Side-chain replacements in a nanobody against a DsrH/TusB family protein

The target, a DsrH/TusB family sulfur metabolism protein from an unclassified Psychrosphaera: MTTTNSLHILFTSDQWNNVKQLLSSGDKVVFTQDAVYRLPTIKPIDNISFFARELDCSARHIRENEHFEMINDLQWVEFCESANNILSW

The starting nanobody: QVQLVESGGGLVQAGGSLRLSCGASGTTISLYNVGWYRQASGKQRELVASILPGGTTHYADSVKGRFTISRDNAKNTVYLQMNSLKPEDTAVYYCKAFRIEPGAYYLYWGQGTQVTVSS

Folding the sequences together gives this model.
């Protein structure tokens, strides 16, 4: 059994299918850099929270939608500091 | 081999100032998220201040307006300027650097430096 919430950080859109296979209830996924290009077509997954760095979305003209939350640099630091486990993709 | 070495701690009277240094070797510190943490006797380690590669800073509420984190890239060093020190600031202060890359997560801690603030 796994009792930890993991923070998954994606840098490219081509890793999303691999990440999906490893998600556990309560996990958070943060899309960064080119990974934000996946967000316009992202579909909700039960008990999984989706986020994207505001800076990366702005640079790539990715608009917010109801399936993810944009986070600023302060929130980014807080996520990384509070995570029980960090997985980088 | 990456190493972080803290210095600048010591004994100081309340109201005084200290500057802590976190010197990095074996890497370029400006590529890292760098934070200062402190741990008072019998308490959990807590984040005091952090600086991101782009220069954005974050501070714990208990130190806002008194402490300043900064980076000198030429010296490969991150600083914590601590002003208006209070006895409750007494703790061991640690430098932590982390960097997240595709497929990799790097985390380094320094050894810690003691700060003691007398009343």
């Amino acid at each position: 059994m796994t009792t930890t919430n993991s923070l998954h950080i994606l840098f490219t859109s081509d890793q999303w299918n691999n990440v999906k296979q490893l998600l556990s209830s309560g996990d958070k996924v943060v899309f960064t850099q080119d990974a934000v290009y996946r967000l316009p077509t992202i579909k909700p997954i039960d008990n999984i929270s989706f986020f994207a760095r505001e800076l990366d979305c702005s640079a790539r003209h990715i608009r917010e939608n109801e399936h993810f939350e944009m986070i600023n640099d302060l929130q980014w630091v807080e996520f990384c500091e509070s995570a029980n486990n960090i997985l980088s993709w | 081999q990456v190493q972080l070495v803290e210095s600048g701690g010591g004994l100081v009277q309340a109201g005084g100032s200290l500057r802590l240094s976190c010197g990095a070797s074996g890497t370029t510190i400006s590529l890292y998220n760098v934070g200062w943490y402190r741990q008072a006797s019998g308490k959990q380690r807590e984040l005091v201040a952090s600086i991101l590669p782009g220069g954005t800073t974050h501070y714990a509420d208990s130190v806002k307006g008194r402490f300043t984190i900064s980076r000198d890239n030429a010296k490969n060093t991150v600083y914590l300027q601590m002003n208006s020190l209070k006895p409750e600031d007494t703790a061991v202060y640690y430098c932590k650097a982390f960097r997240i890359e595709p497929g990799a997560y790097y985390l380094y801690w320094g050894q810690g430096t003691q700060v003691t603030v007398s009343s």

The site ran from a helical patch on the target (D73, L74, W76, V77, C80, E81) to a neighbouring area around I9, F11, I86 and S88. The binder's CDR2 sat on the helical patch, while CDR3 reached across both areas. Numbering is sequential along each chain and follows no antibody scheme. Nothing was measured: all structures and outcomes came from computational prediction. Each step was built on the best design so far, called the parent.

The first step was L52E/F98L, which lost to the parent on predicted affinity. Binder L52 had rested against target D73 and V77, and binder F98 against target C80. The variant had no reliable pose. A glutamate beside D73 plausibly brought charge repulsion, though the smaller side chain at 98 may also have mattered.

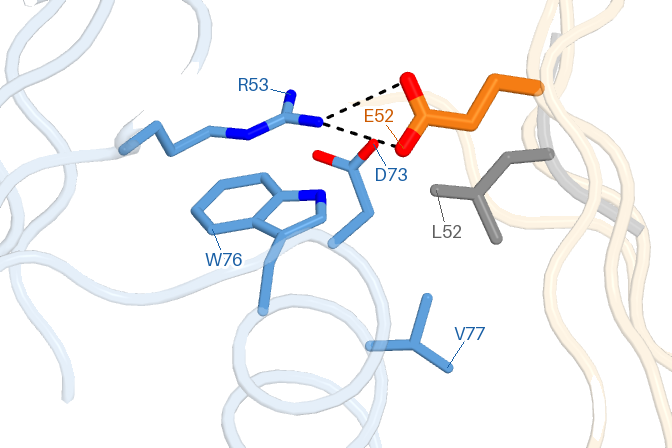
L52E near target R53, D73, W76 and V77, with the old side chain gray, the new one orange and target residues blue. The close-ups each come from a single predicted structure, whose polar contacts are dashed; the discussion ignores those that don't recur across predictions.

Next came F98W/G103N, and the predicted call was reduced binding. Binder G103 had made backbone hydrogen bonds with target S88. The variant could not be placed with confidence, leaving it unclear whether the bulkier ring by target C80 or the polar side chain at 103 was responsible.

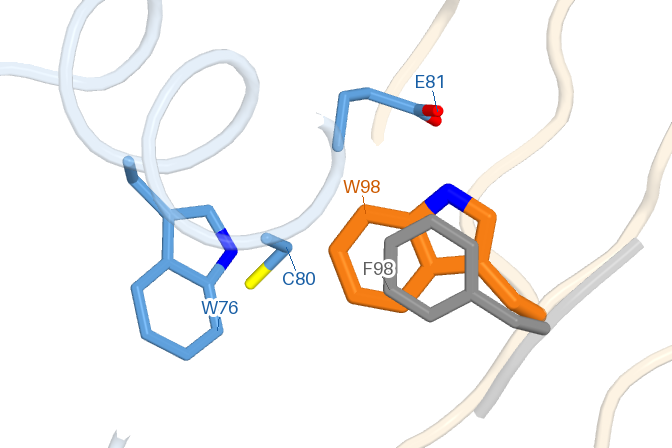
F98W with target W76, C80 and E81.

With G103D/A104K, the computed verdict was impairment. Binder A104 had only grazed target S88, next to the backbone bonds from G103. Charged side chains are costly to shield from water and may have disturbed that pairing, but no dependable pose emerged to show it.

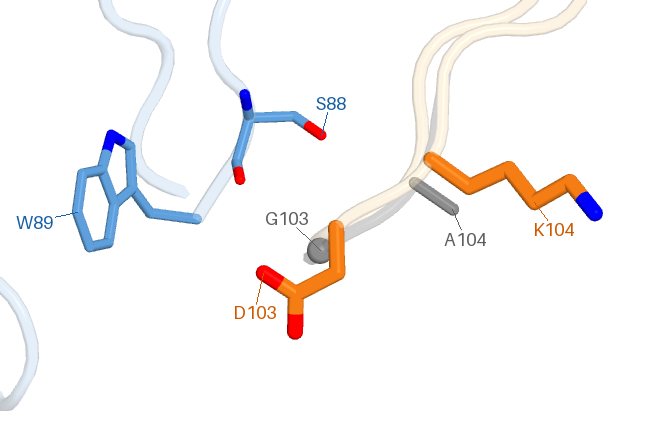
G103D/A104K beside target S88 and W89.

Relative to the parent, F98S/P102I made a poorer predicted binder, with no settled pose. Serine removed the ring that had covered target C80. Isoleucine replaced a proline that had touched target F11 and restricted the loop's backbone. Either loss could have loosened CDR3.

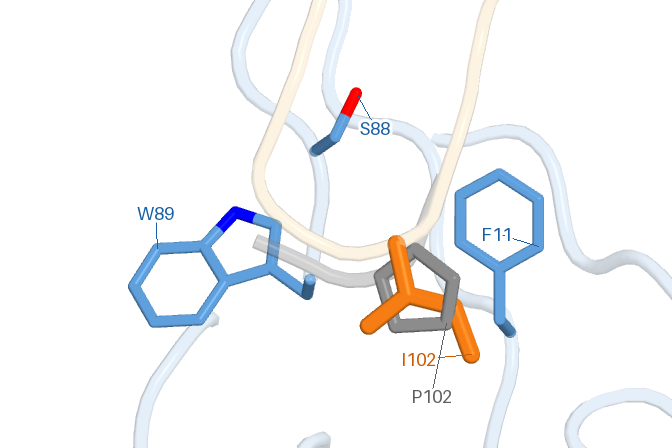
P102I with target F11, S88 and W89.

K96A/I100L lost on modelled affinity. Binder K96 had formed a salt bridge with target E81, and binder I100 had nestled among target I9, F11, W76 and I86. The variant's placement was uncertain. Deleting the charge was the more drastic change, although leucine also branches differently from isoleucine.

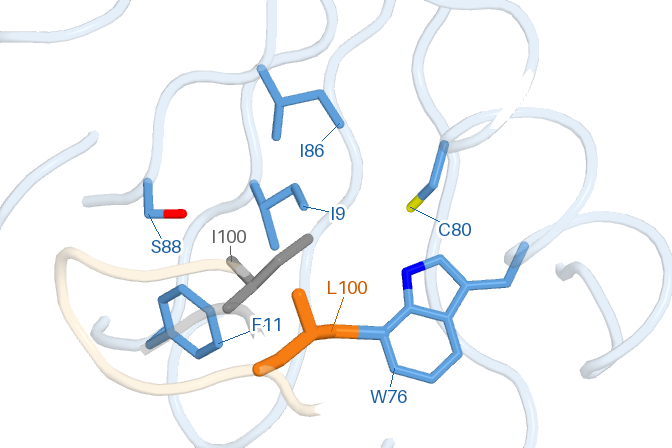
I100L among target I9, F11, W76, C80, I86 and S88.

For T28I/A104E, the prediction was essentially unchanged binding. Binder position 28, in CDR1, made no lasting contact either way, and E104 brushed target S88 much as alanine had. Binder H58 picked up contact with target D73, to no evident benefit. Both replaced positions seemed peripheral, and the starting design remained the parent.

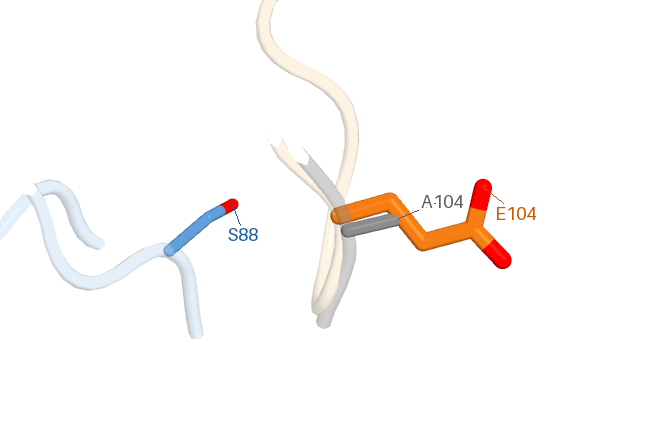
A104E next to target S88.

The modelled verdict on L52F/G103Y was weaker binding. One aromatic ring replaced the leucine lying on target D73 and V77, and another replaced the glycine paired with target S88. Crowding was a possible cause, but without a trustworthy pose it could not be pinned on either.

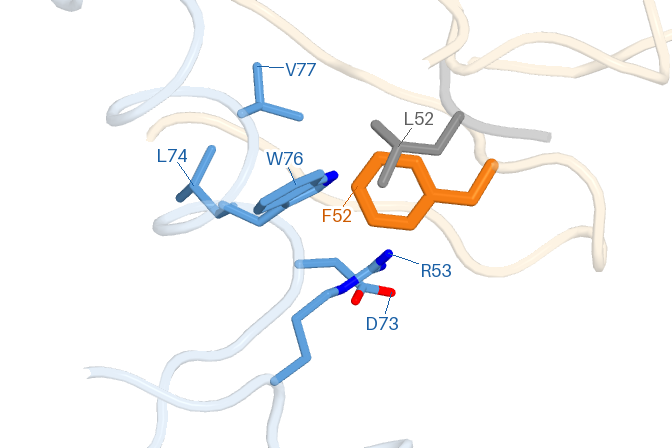
L52F with target R53, D73, L74, W76 and V77.

L52A/P102A also made a poorer predicted binder than the parent, and its position on the target was unresolved. Alanine offered less surface to target D73 and V77 at one end of the site, and to target F11 at the other. Position 52 had now lost ground with acidic, larger and smaller residues, though never as a lone replacement.

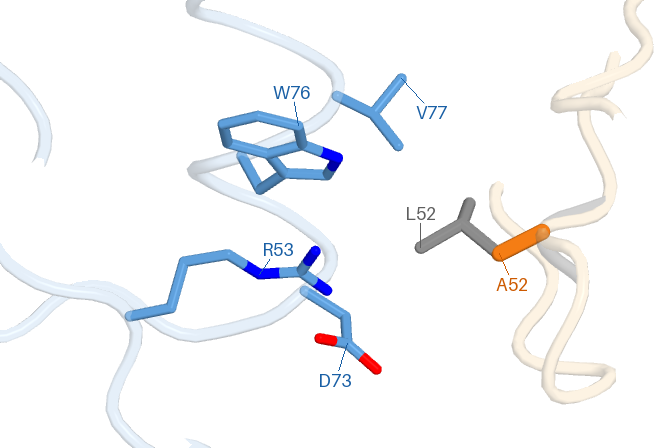
L52A, laid onto the parent's pose, with target R53, D73, W76 and V77.

H58V/Y105V won on predicted affinity and became the parent. Binder H58 had leaned on target L74, whereas V58 touched both L74 and D73. Binder V105 kept the contact that tyrosine had made with target I86, and framework L47 of the binder now met target V77. Compact aliphatic side chains may have let the binder sit more snugly on these nonpolar residues, though their separate contributions were unknown.

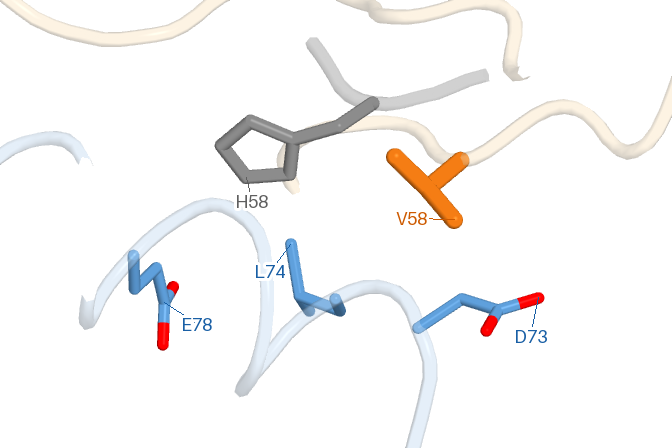
H58V with target D73, L74 and E78.

On that parent, V58P/I100L was predicted to leave binding about the same, and was not kept. Binder P58 retained target L74 but lost D73, against which binder T56 now packed and hydrogen-bonded. Binder L100 held target I9 and W76 but let go of F11 and I86, and binder G103 lost a hydrogen bond to target S88. Gains and losses may have cancelled. Since leucine was tolerated here, K96A became the likelier cause of the earlier K96A/I100L loss, although the backgrounds differed.

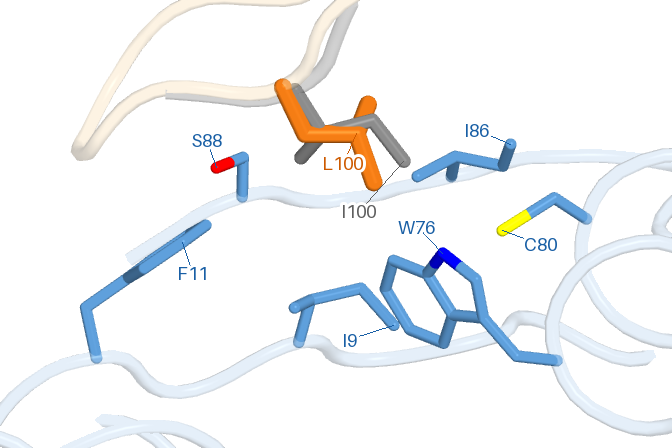
I100L with target I9, F11, W76, C80, I86 and S88.

With F98Y/P102G, the computed verdict was severe impairment, and no credible pose remained. Tyrosine added a hydroxyl to the ring lying on target C80. Glycine removed the side chain that touched target F11 and freed the backbone. Polarity at a nonpolar contact, a floppier loop, or both could have been to blame.

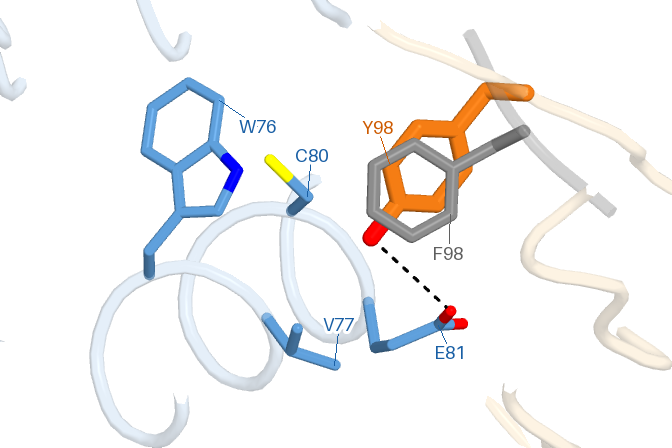
F98Y with target W76, V77, C80 and E81.

Y59W/L107S made a better predicted binder than the parent and was carried forward. Neither original binder residue had made steady contact with the target. Afterwards W59 only skimmed target L74, and S107 still made none. The contacts did not explain this gain.

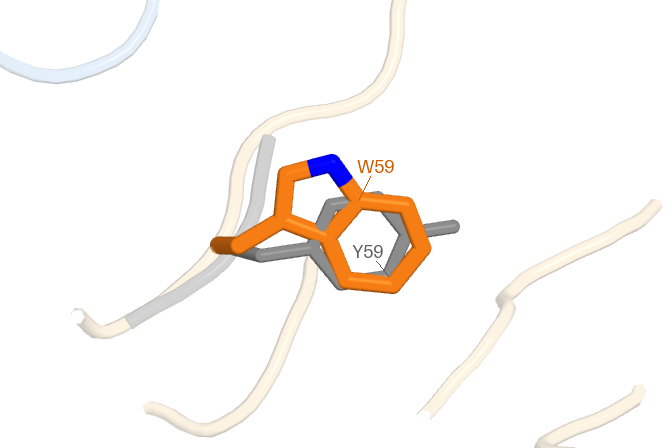
Y59W, with no target residue close enough to be drawn.

N33T/E101L beat that parent on modelled affinity and replaced it. Binder N33 had lightly touched target W76 and V77, and T33 brushed only V77. Binder position 101 kept its hydrogen bond to target S88, which used the backbone and so needed no particular side chain. Shedding a charge near the nonpolar part of the site might have helped, but no new contact accounted for the result.

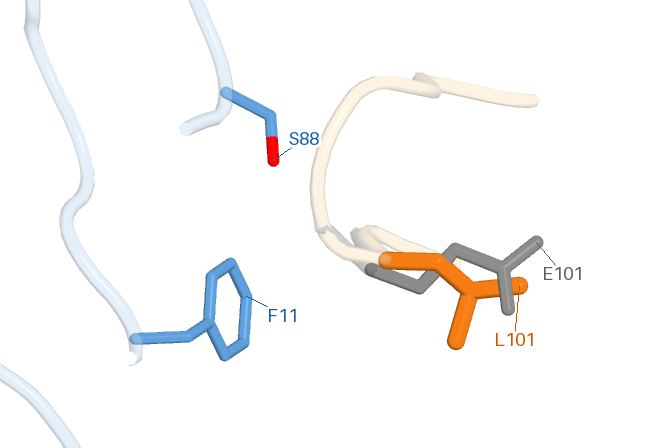
E101L near target F11 and S88.

For T56R/G103F, the predicted call was enhanced binding, and both replacements were kept. Binder T56 had made only slight contact with target D73 in this parent. Arginine formed a salt bridge with D73 and lay against target L55, despite approaching the like-charged target R53. Binder F103 preserved the backbone bonds to target S88 and added packing against target Q15 and W89. Both plausibly contributed. Position 103 evidently had room for a ring, which cast more suspicion on L52F in the earlier L52F/G103Y loss.

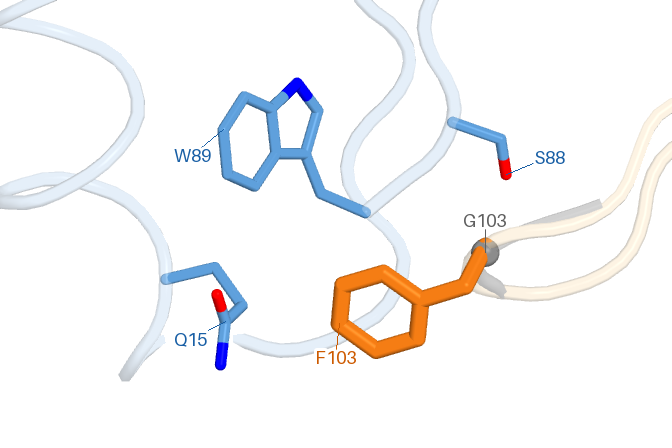
G103F with target Q15, S88 and W89.

The computed verdict on I100Y/F103Y was impairment. Binder Y100 touched the same target residues as I100 had in this parent: I9, F11, W76, C80 and I86. Binder Y103 kept target W89 and the backbone-to-backbone bond with S88, but lost its other bond to S88 and traded packing on Q15 for a hydrogen bond. Binder P102 also gained contact with target W89. The contacts gave no clear explanation, though a large, hydroxyl-bearing ring may have fitted the nonpolar cluster poorly.

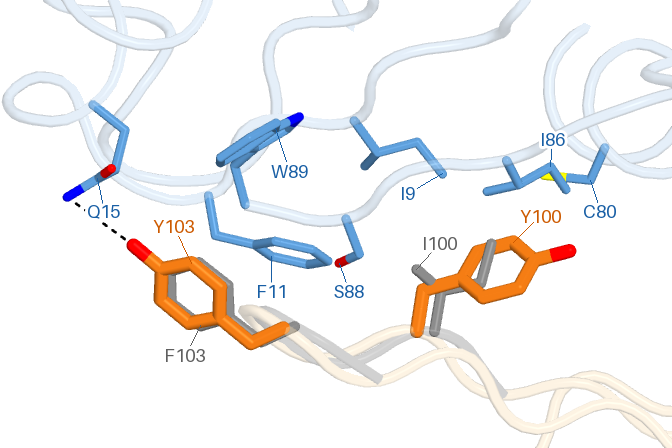
I100Y/F103Y with target I9, F11, Q15, C80, I86, S88 and W89.

Relative to the parent, R56Y/W59I made a much poorer predicted binder. Binder Y56 barely reached target D73, giving up both the salt bridge and the contact with target L55. Binder I59 lost the faint touch on target L74. The missing arginine seemed the likelier cause, but position 59 had also changed in an earlier, unexplained gain and could not be dismissed.

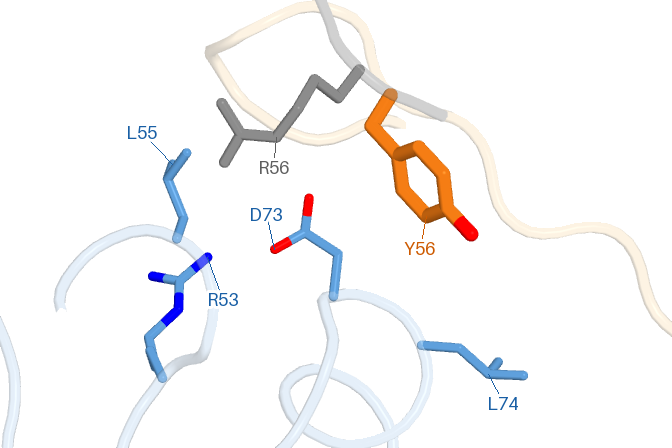
R56Y with target R53, L55, D73 and L74.

The best design overall was the one carrying N33T/T56R/H58V/Y59W/E101L/G103F/Y105V/L107S. It was predicted to bind far better than the start, with a confidently modelled interface.

Its sequence: QVQLVESGGGLVQAGGSLRLSCGASGTTISLYTVGWYRQASGKQRELVASILPGGRTVWADSVKGRFTISRDNAKNTVYLQMNSLKPEDTAVYYCKAFRILPFAVYSYWGQGTQVTVSS

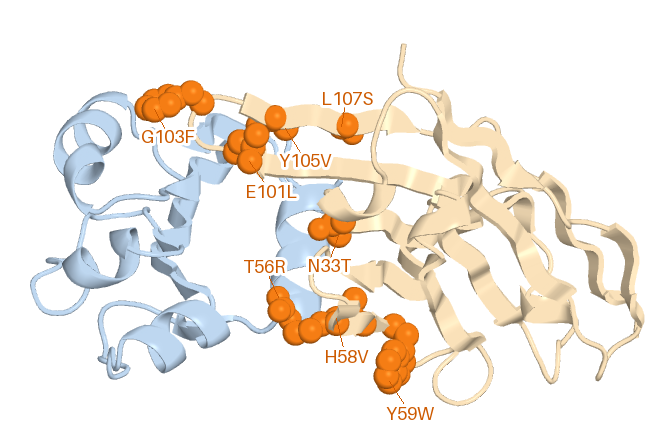
The final complex, with the target pale blue, the binder pale orange and side chains that differ from the start as orange spheres.

Taken together, the predictions favored a nonpolar interface supported by salt bridges, from binder R56 to target D73 and binder K96 to target E81. On the helical patch, they favored leucine at binder 52, a compact residue such as valine at 58 against target L74, and phenylalanine at 98 over target C80. Further along CDR3, they favored an aliphatic residue at 100 in the cluster around target I9 and W76, proline at 102 against target F11, and valine at 105 on target I86. Phenylalanine suited binder 103, covering target Q15 and W89 while the loop's backbone bonded to S88.

The changes to avoid, going by the predictions, were removing either positive charge, replacing binder L52, F98 or P102, and putting polar residues at 103 or tyrosine at 100. Because replacements always came in pairs, each of these preferences remained an inference.